Biochemist: Which surface of the target does this minibinder cover? The target is FrhD, a protein associated with coenzyme F420-reducing hydrogenase, and these are the sequences.

Target: MLYPETVIVGCGNPLFADDGLGPAVIEEINRLQLPDNVKAIDGGLGAPHFIFTLVDKAVTKKIVIIDIVDFGAEPGSLTKLSVEDLPPGSYRDAHSWDLTEPLQRLKDSVEITIFGVQPKRVTAPDMEIGLSEEVQKAIPRVVHHVLAEIGVDDGATIVS

Starting binder: QTIVEVFEKEIKKYQNHVKLVKEMIEALEKLGLPENKEKIEYTEEFVEELEGRVEENKILKKAQEKLEAQ

Predicted starting complex, target first:
């Protein structure tokens, strides 16, 4: 199958501390055995392009996006957002355009859910490897909510 | 995990992305449908971006290795 029915995309740059949250969550998700119609990908800095590349409005029913989001909570806090909840221009990276506009164009055709984790620190342009303790501890909870969102039981087989 | 090790993982990640996206281009080309022309062109541009990220990470890795050798 060329296009998945469900796409899970992690966003961010692991070189900049908590900006590595999305990649880290995808790494954990990919240790699981997912249904064949689900694709989980660490989009890194290419996440906007992956959304357009991996999605076909006739086939894809669900997009789940995982990223850090500053929503004024304690570091490591998890929030579930829809596209309508995003402030204008809330997603940016150094090399591509704002994710908000492509998500707005897809929302009437594809169900879009965003899981945001409150970062403690984002160190760009200074490189710092590793998530803060608070954000690291959030990962199992993020994975749990993502699986529930796509209808996959937490008891899915872990592939080591 | 060191900065150099993260660059190594990023290089491998973007190389895998290139492979995946090229396979998608091939599949779209096999269908031969005119309506896929714009998607193929967009996806070819994405391959170029990903290849650029592979090279950028290789350059940054080499620079970091020189710093650590000092």
């Amino acid at each position: 199958m060329l296009y998945p029915e469900t796409v899970i995309v992690g966003c961010g740059n692991p070189l900049f501390a908590d900006d590595g949250l999305g990649p880290a969550v995808i790494e954990e998700i990919n240790r699981l055995q997912l249904p064949d119609n689900v694709k989980a990908i660490d989009g890194g800095l290419g996440a906007p392009h992956f959304i357009f590349t991996l999605v076909d409005k006739a086939v894809t029913k669900k997009i789940v996006i995982i990223d850090i989001v500053d929503f004024g909570a304690e570091p490591g806090s998890l929030t579930k957002l829809s596209v309508e909840d995003l402030p204008p221009g809330s997603y940016r990276d150094a090399h591509s355009w704002d994710l908000t506009e492509p998500l707005q164009r897809l929302k009437d055709s594809v169900e879009i859910t965003i899981f945001g984790v409150q970062p403690k620190r984002v160190t760009a342009p200074d490189m710092e490897i590793g998530l803060s303790e608070e954000v690291q501890k959030a990962i199992p909870r993020v994975v749990h909510h993502v699986l529930a969102e796509i209808g996959v039981d937490d008891g899915a087989t872990i592939v080591s | 995990q060191t900065i150099v090790e993260v660059f190594e993982k990023e290089i491998k990640k973007y190389q895998n992305h290139v492979k995946l996206v090229k396979e998608m281009i091939e599949a779209l080309e096999k269908l031969g449908l005119p309506e896929n022309k714009e998607k193929i062109e967009y996806t070819e541009e994405f391959v170029e971006e990903l290849e650029g990220r592979v090279e950028e990470n290789k350059i940054l890795k080499k620079a970091q290795e020189k710093l650590e050798a000092q």

Structural biologist: It covers a largely hydrophobic patch centered on the target's helical residues H49, F50, F52 and T53. Beside them lie D42 on a strand and loops bearing L2, P14, L15, L45, M127 and I129. The binder lays two helices across this surface. All the structures and binding effects we discuss are computed, and none is a laboratory measurement.

Biochemist: Take K to R at position 13, in the binder's first helix. What does the lysine do?

Structural biologist: It rests against the target's D42 and forms a salt bridge with it. Arginine brings a large predicted loss, so the starting design remains the current lead. The salt bridge survives, but among other shifts, the binder's Y14 loses its hydrogen bond to the backbone of target L45, and binder A27 leaves target L2. The broader guanidinium group may disturb how the helix sits, even though the charge is unchanged.

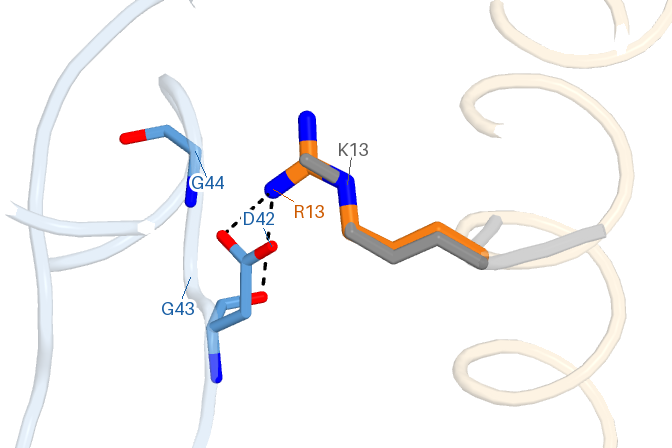
Close-up of K to R at position 13 near target D42, G43 and G44, with the old side chain gray, the new one orange and target residues blue. The close-ups each come from a single predicted structure, whose polar contacts are dashed; the discussion ignores those that don't recur across predictions.

Biochemist: What about F to L at position 7, on the same helix?

Structural biologist: The phenylalanine lies against the target's L15 and M127. This variant comes out ahead in the prediction and becomes the current lead. Leucine keeps L15 and gives up M127. A smaller, branched side chain may fit more comfortably here, though the contacts alone don't explain the gain.

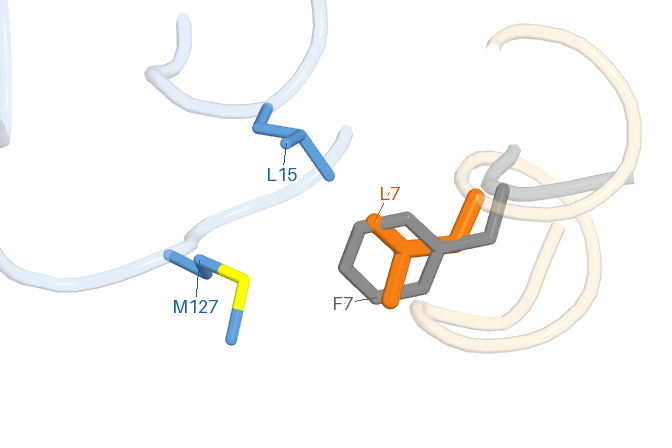
F to L at position 7, with target L15 and M127.

Biochemist: And Q to M at position 64, late in the second helix?

Structural biologist: The glutamine only grazes the target's M127. The prediction is about level, so the mutation is not kept. Methionine does settle against M127, as does the binder's L60, but extra hydrophobic contact at this edge seems to add little.

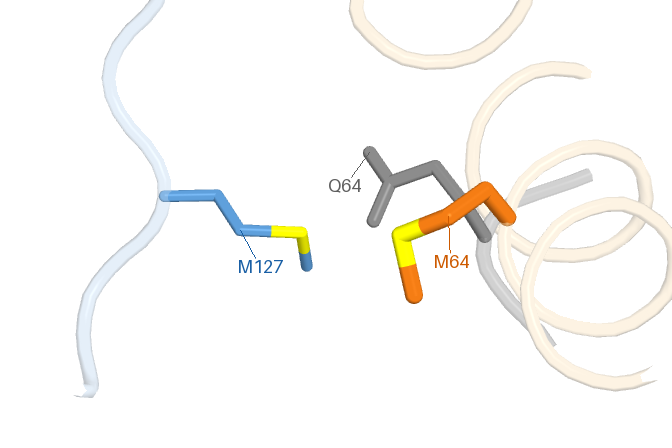
Q to M at position 64, beside target M127.

Biochemist: How does R to F at position 53 fare?

Structural biologist: That arginine, in the second helix, leans on the target's L45. Phenylalanine is predicted to improve binding and joins L7 in the current lead. The ring contacts the same leucine. L45 offers a charged group nothing to pair with, so a nonpolar neighbor probably suits it better.

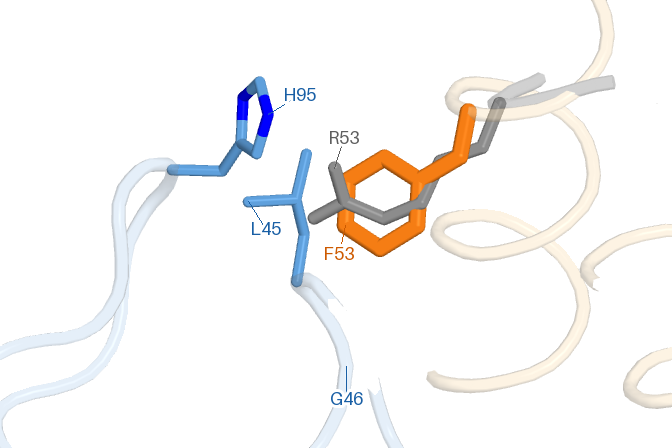
R to F at position 53, with target L45, G46 and H95.

Biochemist: At the binder's N terminus, what happens with Q to L at position 1?

Structural biologist: The glutamine sits just ahead of the first helix, brushing the target's I129. There is no real predicted change, and the current lead stands. Leucine makes equally faint contact, so its hydrophobic surface probably goes unused.

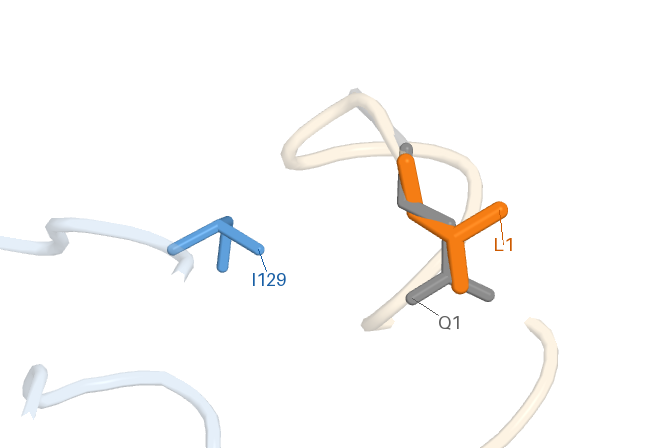
Q to L at position 1, near target I129.

Biochemist: What does Y to H at position 42 do?

Structural biologist: The tyrosine reaches from the second helix to the target's H49 and F52. This variant comes out about even with the current lead and is set aside. Histidine holds on to F52 but loses H49, which suggests that the larger ring's extra reach matters little.

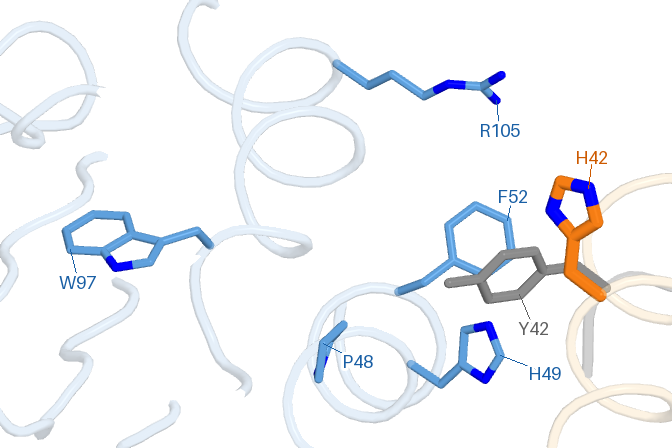
Y to H at position 42, with target P48, H49, F52, W97 and R105.

Biochemist: Next door in the binder, how about T to N at position 43?

Structural biologist: The threonine hardly reaches the target's T53. The result is a predicted gain, and the mutation enters the current lead. Asparagine hydrogen bonds to T53, its amide extending farther than threonine's hydroxyl. The binder's V21 also meets T53, and its Y42 hydrogen bonds to target H49. Binder K39 trades contacts with target Y3 and the V55 backbone for a salt bridge with D56. The new bond at T53 is a plausible cause, although these surrounding changes may contribute.

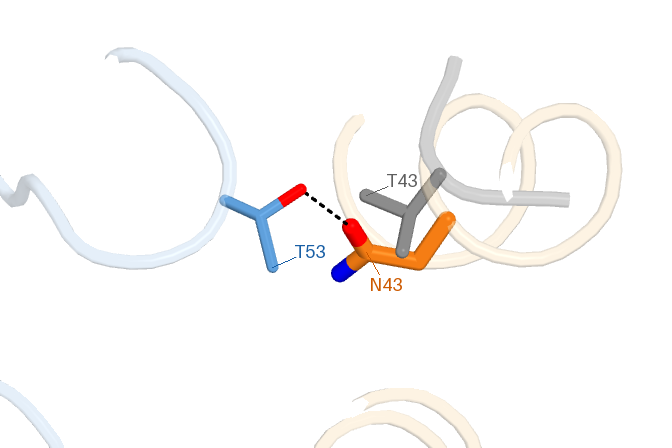
T to N at position 43, beside target T53.

Biochemist: And F to L at position 46, one turn along?

Structural biologist: The binder's phenylalanine nestles among the target's G46, H49, F50 and T53. Leucine is predicted to impair binding, so F46 stays. Of those partners, leucine retains only H49. The binder's L50 now meets target F50, but binder V21 loses target T53 and binder Y42 loses its hydrogen bond to H49. This central site seems to need the ring's broad surface, unlike position 7, where the same substitution is favored.

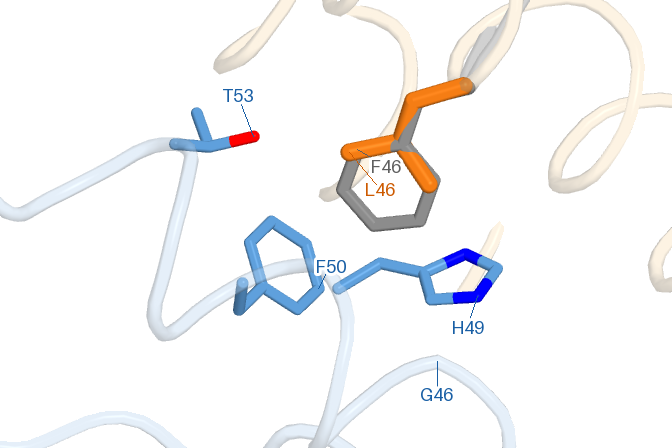
F to L at position 46, among target G46, H49, F50 and T53.

Biochemist: Back at the terminus, what about Q to P at position 1?

Structural biologist: The glutamine again has only a glancing contact with the target's I129. The prediction hardly moves, and the current lead is unchanged. Proline makes fuller contact with I129, but taken with the leucine variant, this suggests that the chain's tip has little influence.

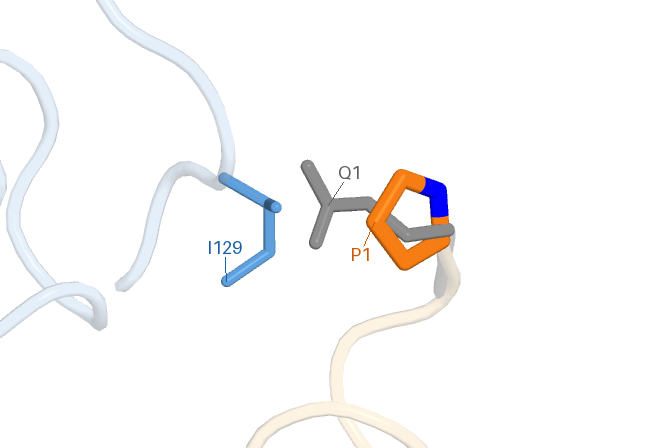
Q to P at position 1, beside target I129.

Biochemist: What comes of L to Q at position 60?

Structural biologist: This second-helix leucine just skims the target's L15. Glutamine gives neither a predicted gain nor a loss, and is not adopted. It lies against the target's M127 instead. Tolerance of a polar side chain suggests that the position is peripheral.

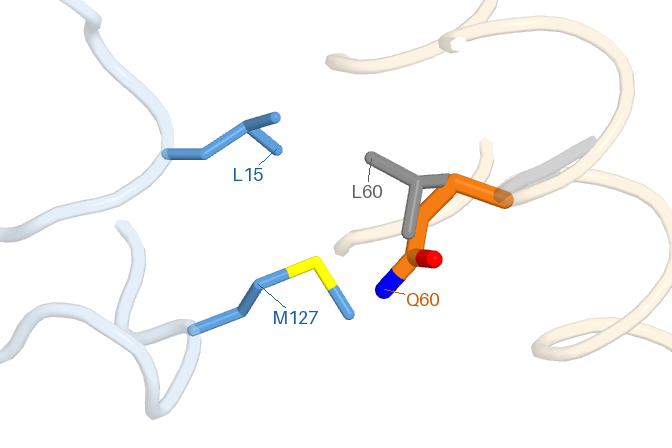
L to Q at position 60, with target L15 and M127.

Biochemist: How does H to N at position 17 compare?

Structural biologist: The histidine, in the first helix, hydrogen bonds to the backbone of target D42 and touches G43 and F50. The two designs are roughly tied in the prediction, so histidine stays. Asparagine preserves the hydrogen bond and the F50 contact but loses G43. Elsewhere, binder K9 gains a salt bridge with target E27, while binder Y14 has less contact with target L45. An amide can apparently stand in for the ring as a hydrogen bond partner.

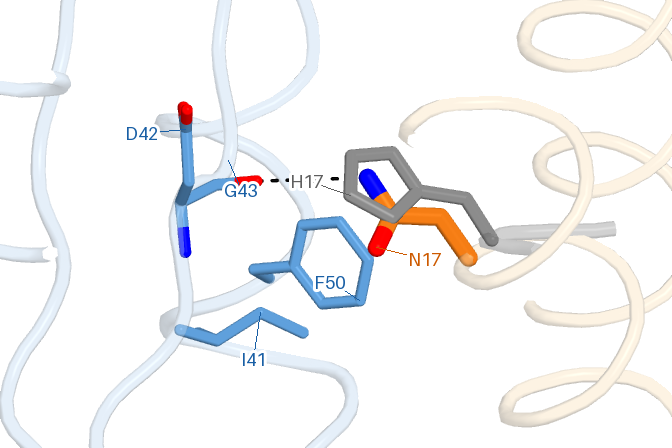
H to N at position 17, with target I41, D42, G43 and F50.

Biochemist: What about a charge early in that helix, I to R at position 3?

Structural biologist: The isoleucine sits against the target's M127 and I129. Predicted binding is much the same, and the mutation is not carried forward. Arginine loses I129 but stays on M127 and hydrogen bonds to its backbone. The binder's V6 also loses target P14 and L15, and its V21 loses target T53. The new bond may offset the lost packing.

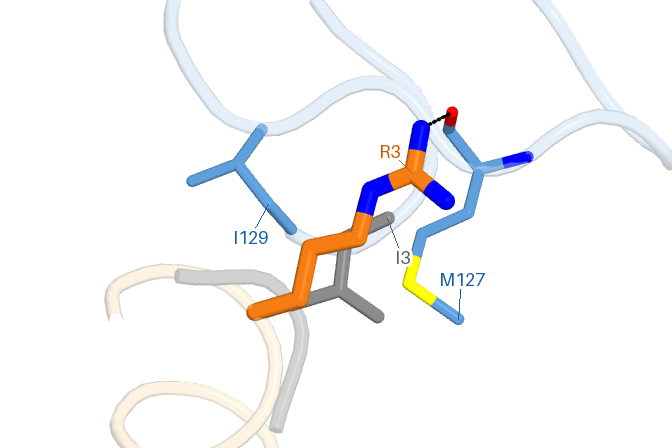
I to R at position 3, with target M127 and I129.

Biochemist: And reversing a charge, with E to R at position 49?

Structural biologist: The binder's glutamate, in the second helix, hydrogen bonds to the target's H49. This makes no appreciable difference to the prediction, and glutamate remains. Arginine finds no lasting partner on the target, while binder N43 draws closer to target T53. The glutamate's hydrogen bond appears dispensable, perhaps because water competes for it.

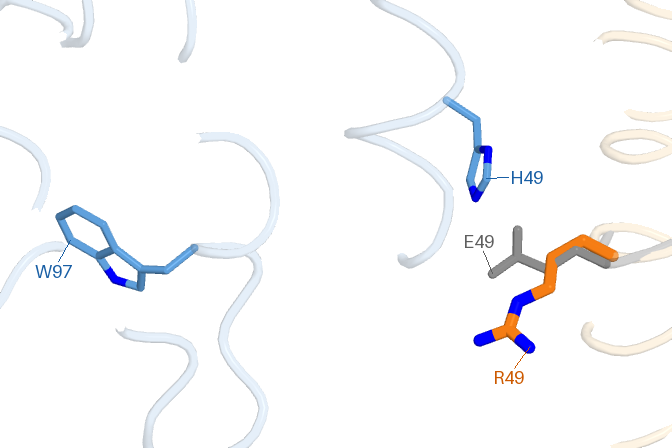
E to R at position 49, with target H49 and W97.

Biochemist: What if it is E to Y at position 49?

Structural biologist: The starting point is that same hydrogen bond to the target's H49. This variant also comes out level in the prediction and is not kept. Yet tyrosine touches target H49, D93 and H95, and hydrogen bonds to D93, H95 and the A94 backbone. The binder's F53 reaches A94 too. Stripping water from those polar groups might cancel the benefit, but the contacts don't settle the question.

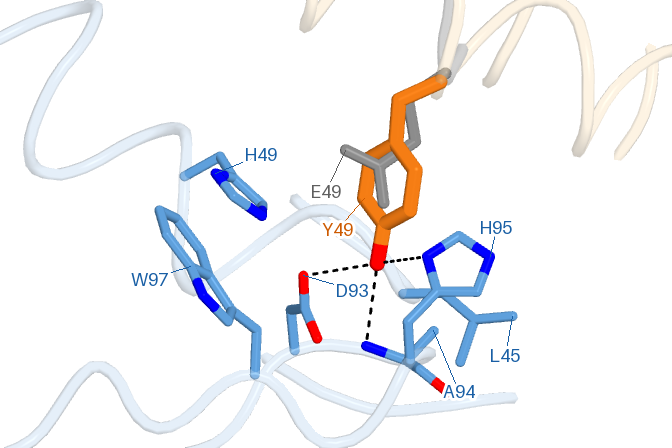
E to Y at position 49, with target L45, H49, D93, A94, H95 and W97.

Biochemist: How about F to L at position 53?

Structural biologist: In the current lead, this phenylalanine contacts the target's W97 as well as L45. The predicted effect is neutral, so phenylalanine stays. Leucine keeps only L45, and the binder's Y14 no longer rests against that residue. Since leucine matches phenylalanine, the earlier predicted gain over arginine probably reflects nonpolar character more than aromaticity.

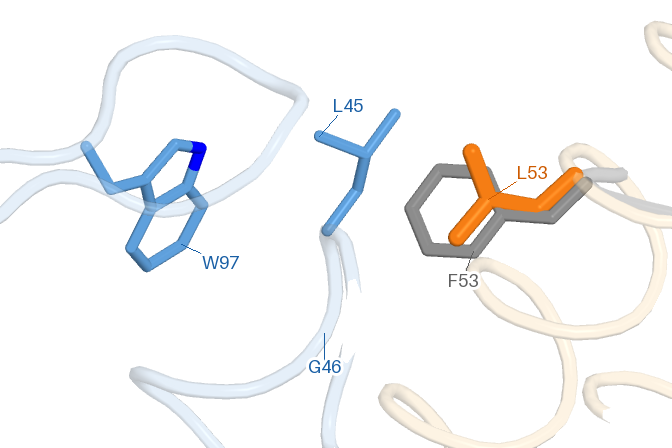
F to L at position 53, with target L45, G46 and W97.

Biochemist: In the first helix, what does E to W at position 10 do?

Structural biologist: The glutamate lies on the target's P14, close to the like charge of D42. The variant falls far behind in the prediction and is dropped. Tryptophan contacts target P14, D42 and G44, and binder L60 picks up target M127. Although the charge repulsion is gone, the bulky ring may crowd this spot or shield D42 from water.

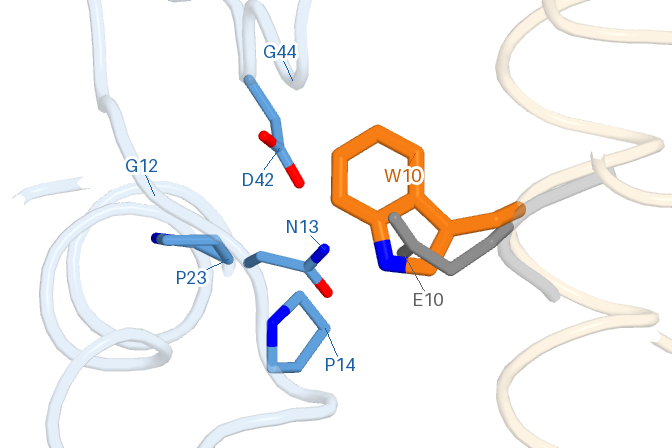
E to W at position 10, with target G12, N13, P14, P23, D42 and G44.

Biochemist: And E to N at position 10?

Structural biologist: It replaces the same glutamate, beside target P14 and D42. The prediction is essentially unchanged, so the current lead holds. Asparagine keeps P14 and hydrogen bonds to the target's N13. Removing the charge thus seems neither helpful nor harmful, which points to tryptophan's bulk or hydrophobicity as the cause of its predicted loss.

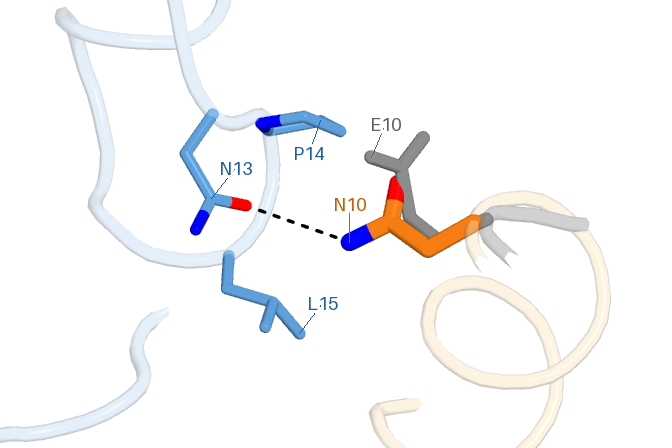
E to N at position 10, with target N13, P14 and L15.

Biochemist: What happens with Y to S at position 42?

Structural biologist: The binder's tyrosine now hydrogen bonds to the target's H49, besides lying against H49 and F52. Serine comes out on a par in the prediction and is not adopted. It hydrogen bonds to H49 through both side chain and backbone, while the ring contacts disappear and binder V21 loses target T53. Together with the histidine variant, this suggests that a large ring is optional here.

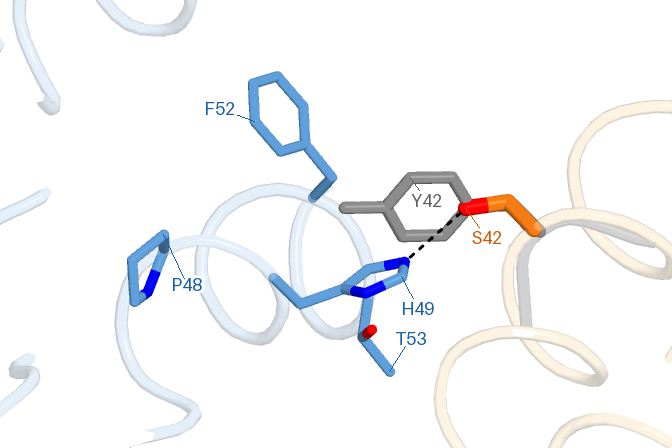
Y to S at position 42, with target P48, H49, F52 and T53.

Biochemist: Which design is best overall, then?

Structural biologist: The one combining F to L at position 7, R to F at position 53 and T to N at position 43. It shows a large predicted gain over the start, and its interface is modelled with confidence.

Final binder: QTIVEVLEKEIKKYQNHVKLVKEMIEALEKLGLPENKEKIEYNEEFVEELEGFVEENKILKKAQEKLEAQ

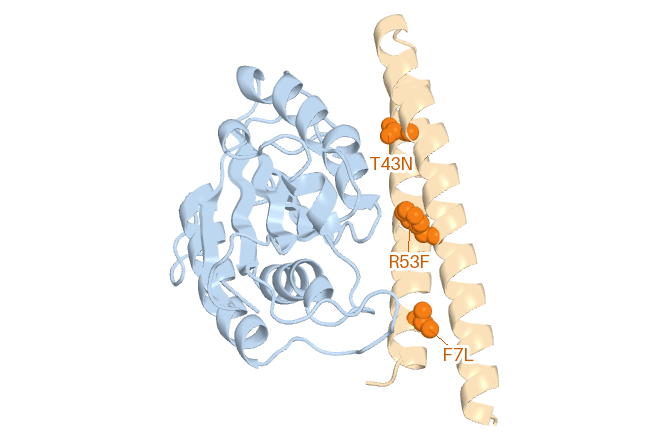
The whole final complex, with the target pale blue, the binder pale orange and the side chains that differ from the start as orange spheres.

Biochemist: So what does this target want from a binder?

Structural biologist: The predictions favor a broad ring at binder position 46, against the target's G46, H49, F50 and T53. Around it, they favor leucine at 7 against target L15, a nonpolar residue at 53 against target L45, and asparagine at 43 to hydrogen bond with target T53. Near the target's D42, they prefer lysine at 13 and accept histidine or asparagine at 17. The binder's V6, Y14, V21, M24, A27, L28 and K39 also line the modelled interface, but no variant tests them directly.

Binder positions 1, 3, 42, 49, 60 and 64 tolerate the substitutions tried, and added contacts there bring no predicted gain. The predictions argue against shrinking F46 to leucine, and most strongly against bulkier side chains beside the target's D42, whether arginine at 13 or tryptophan at 10.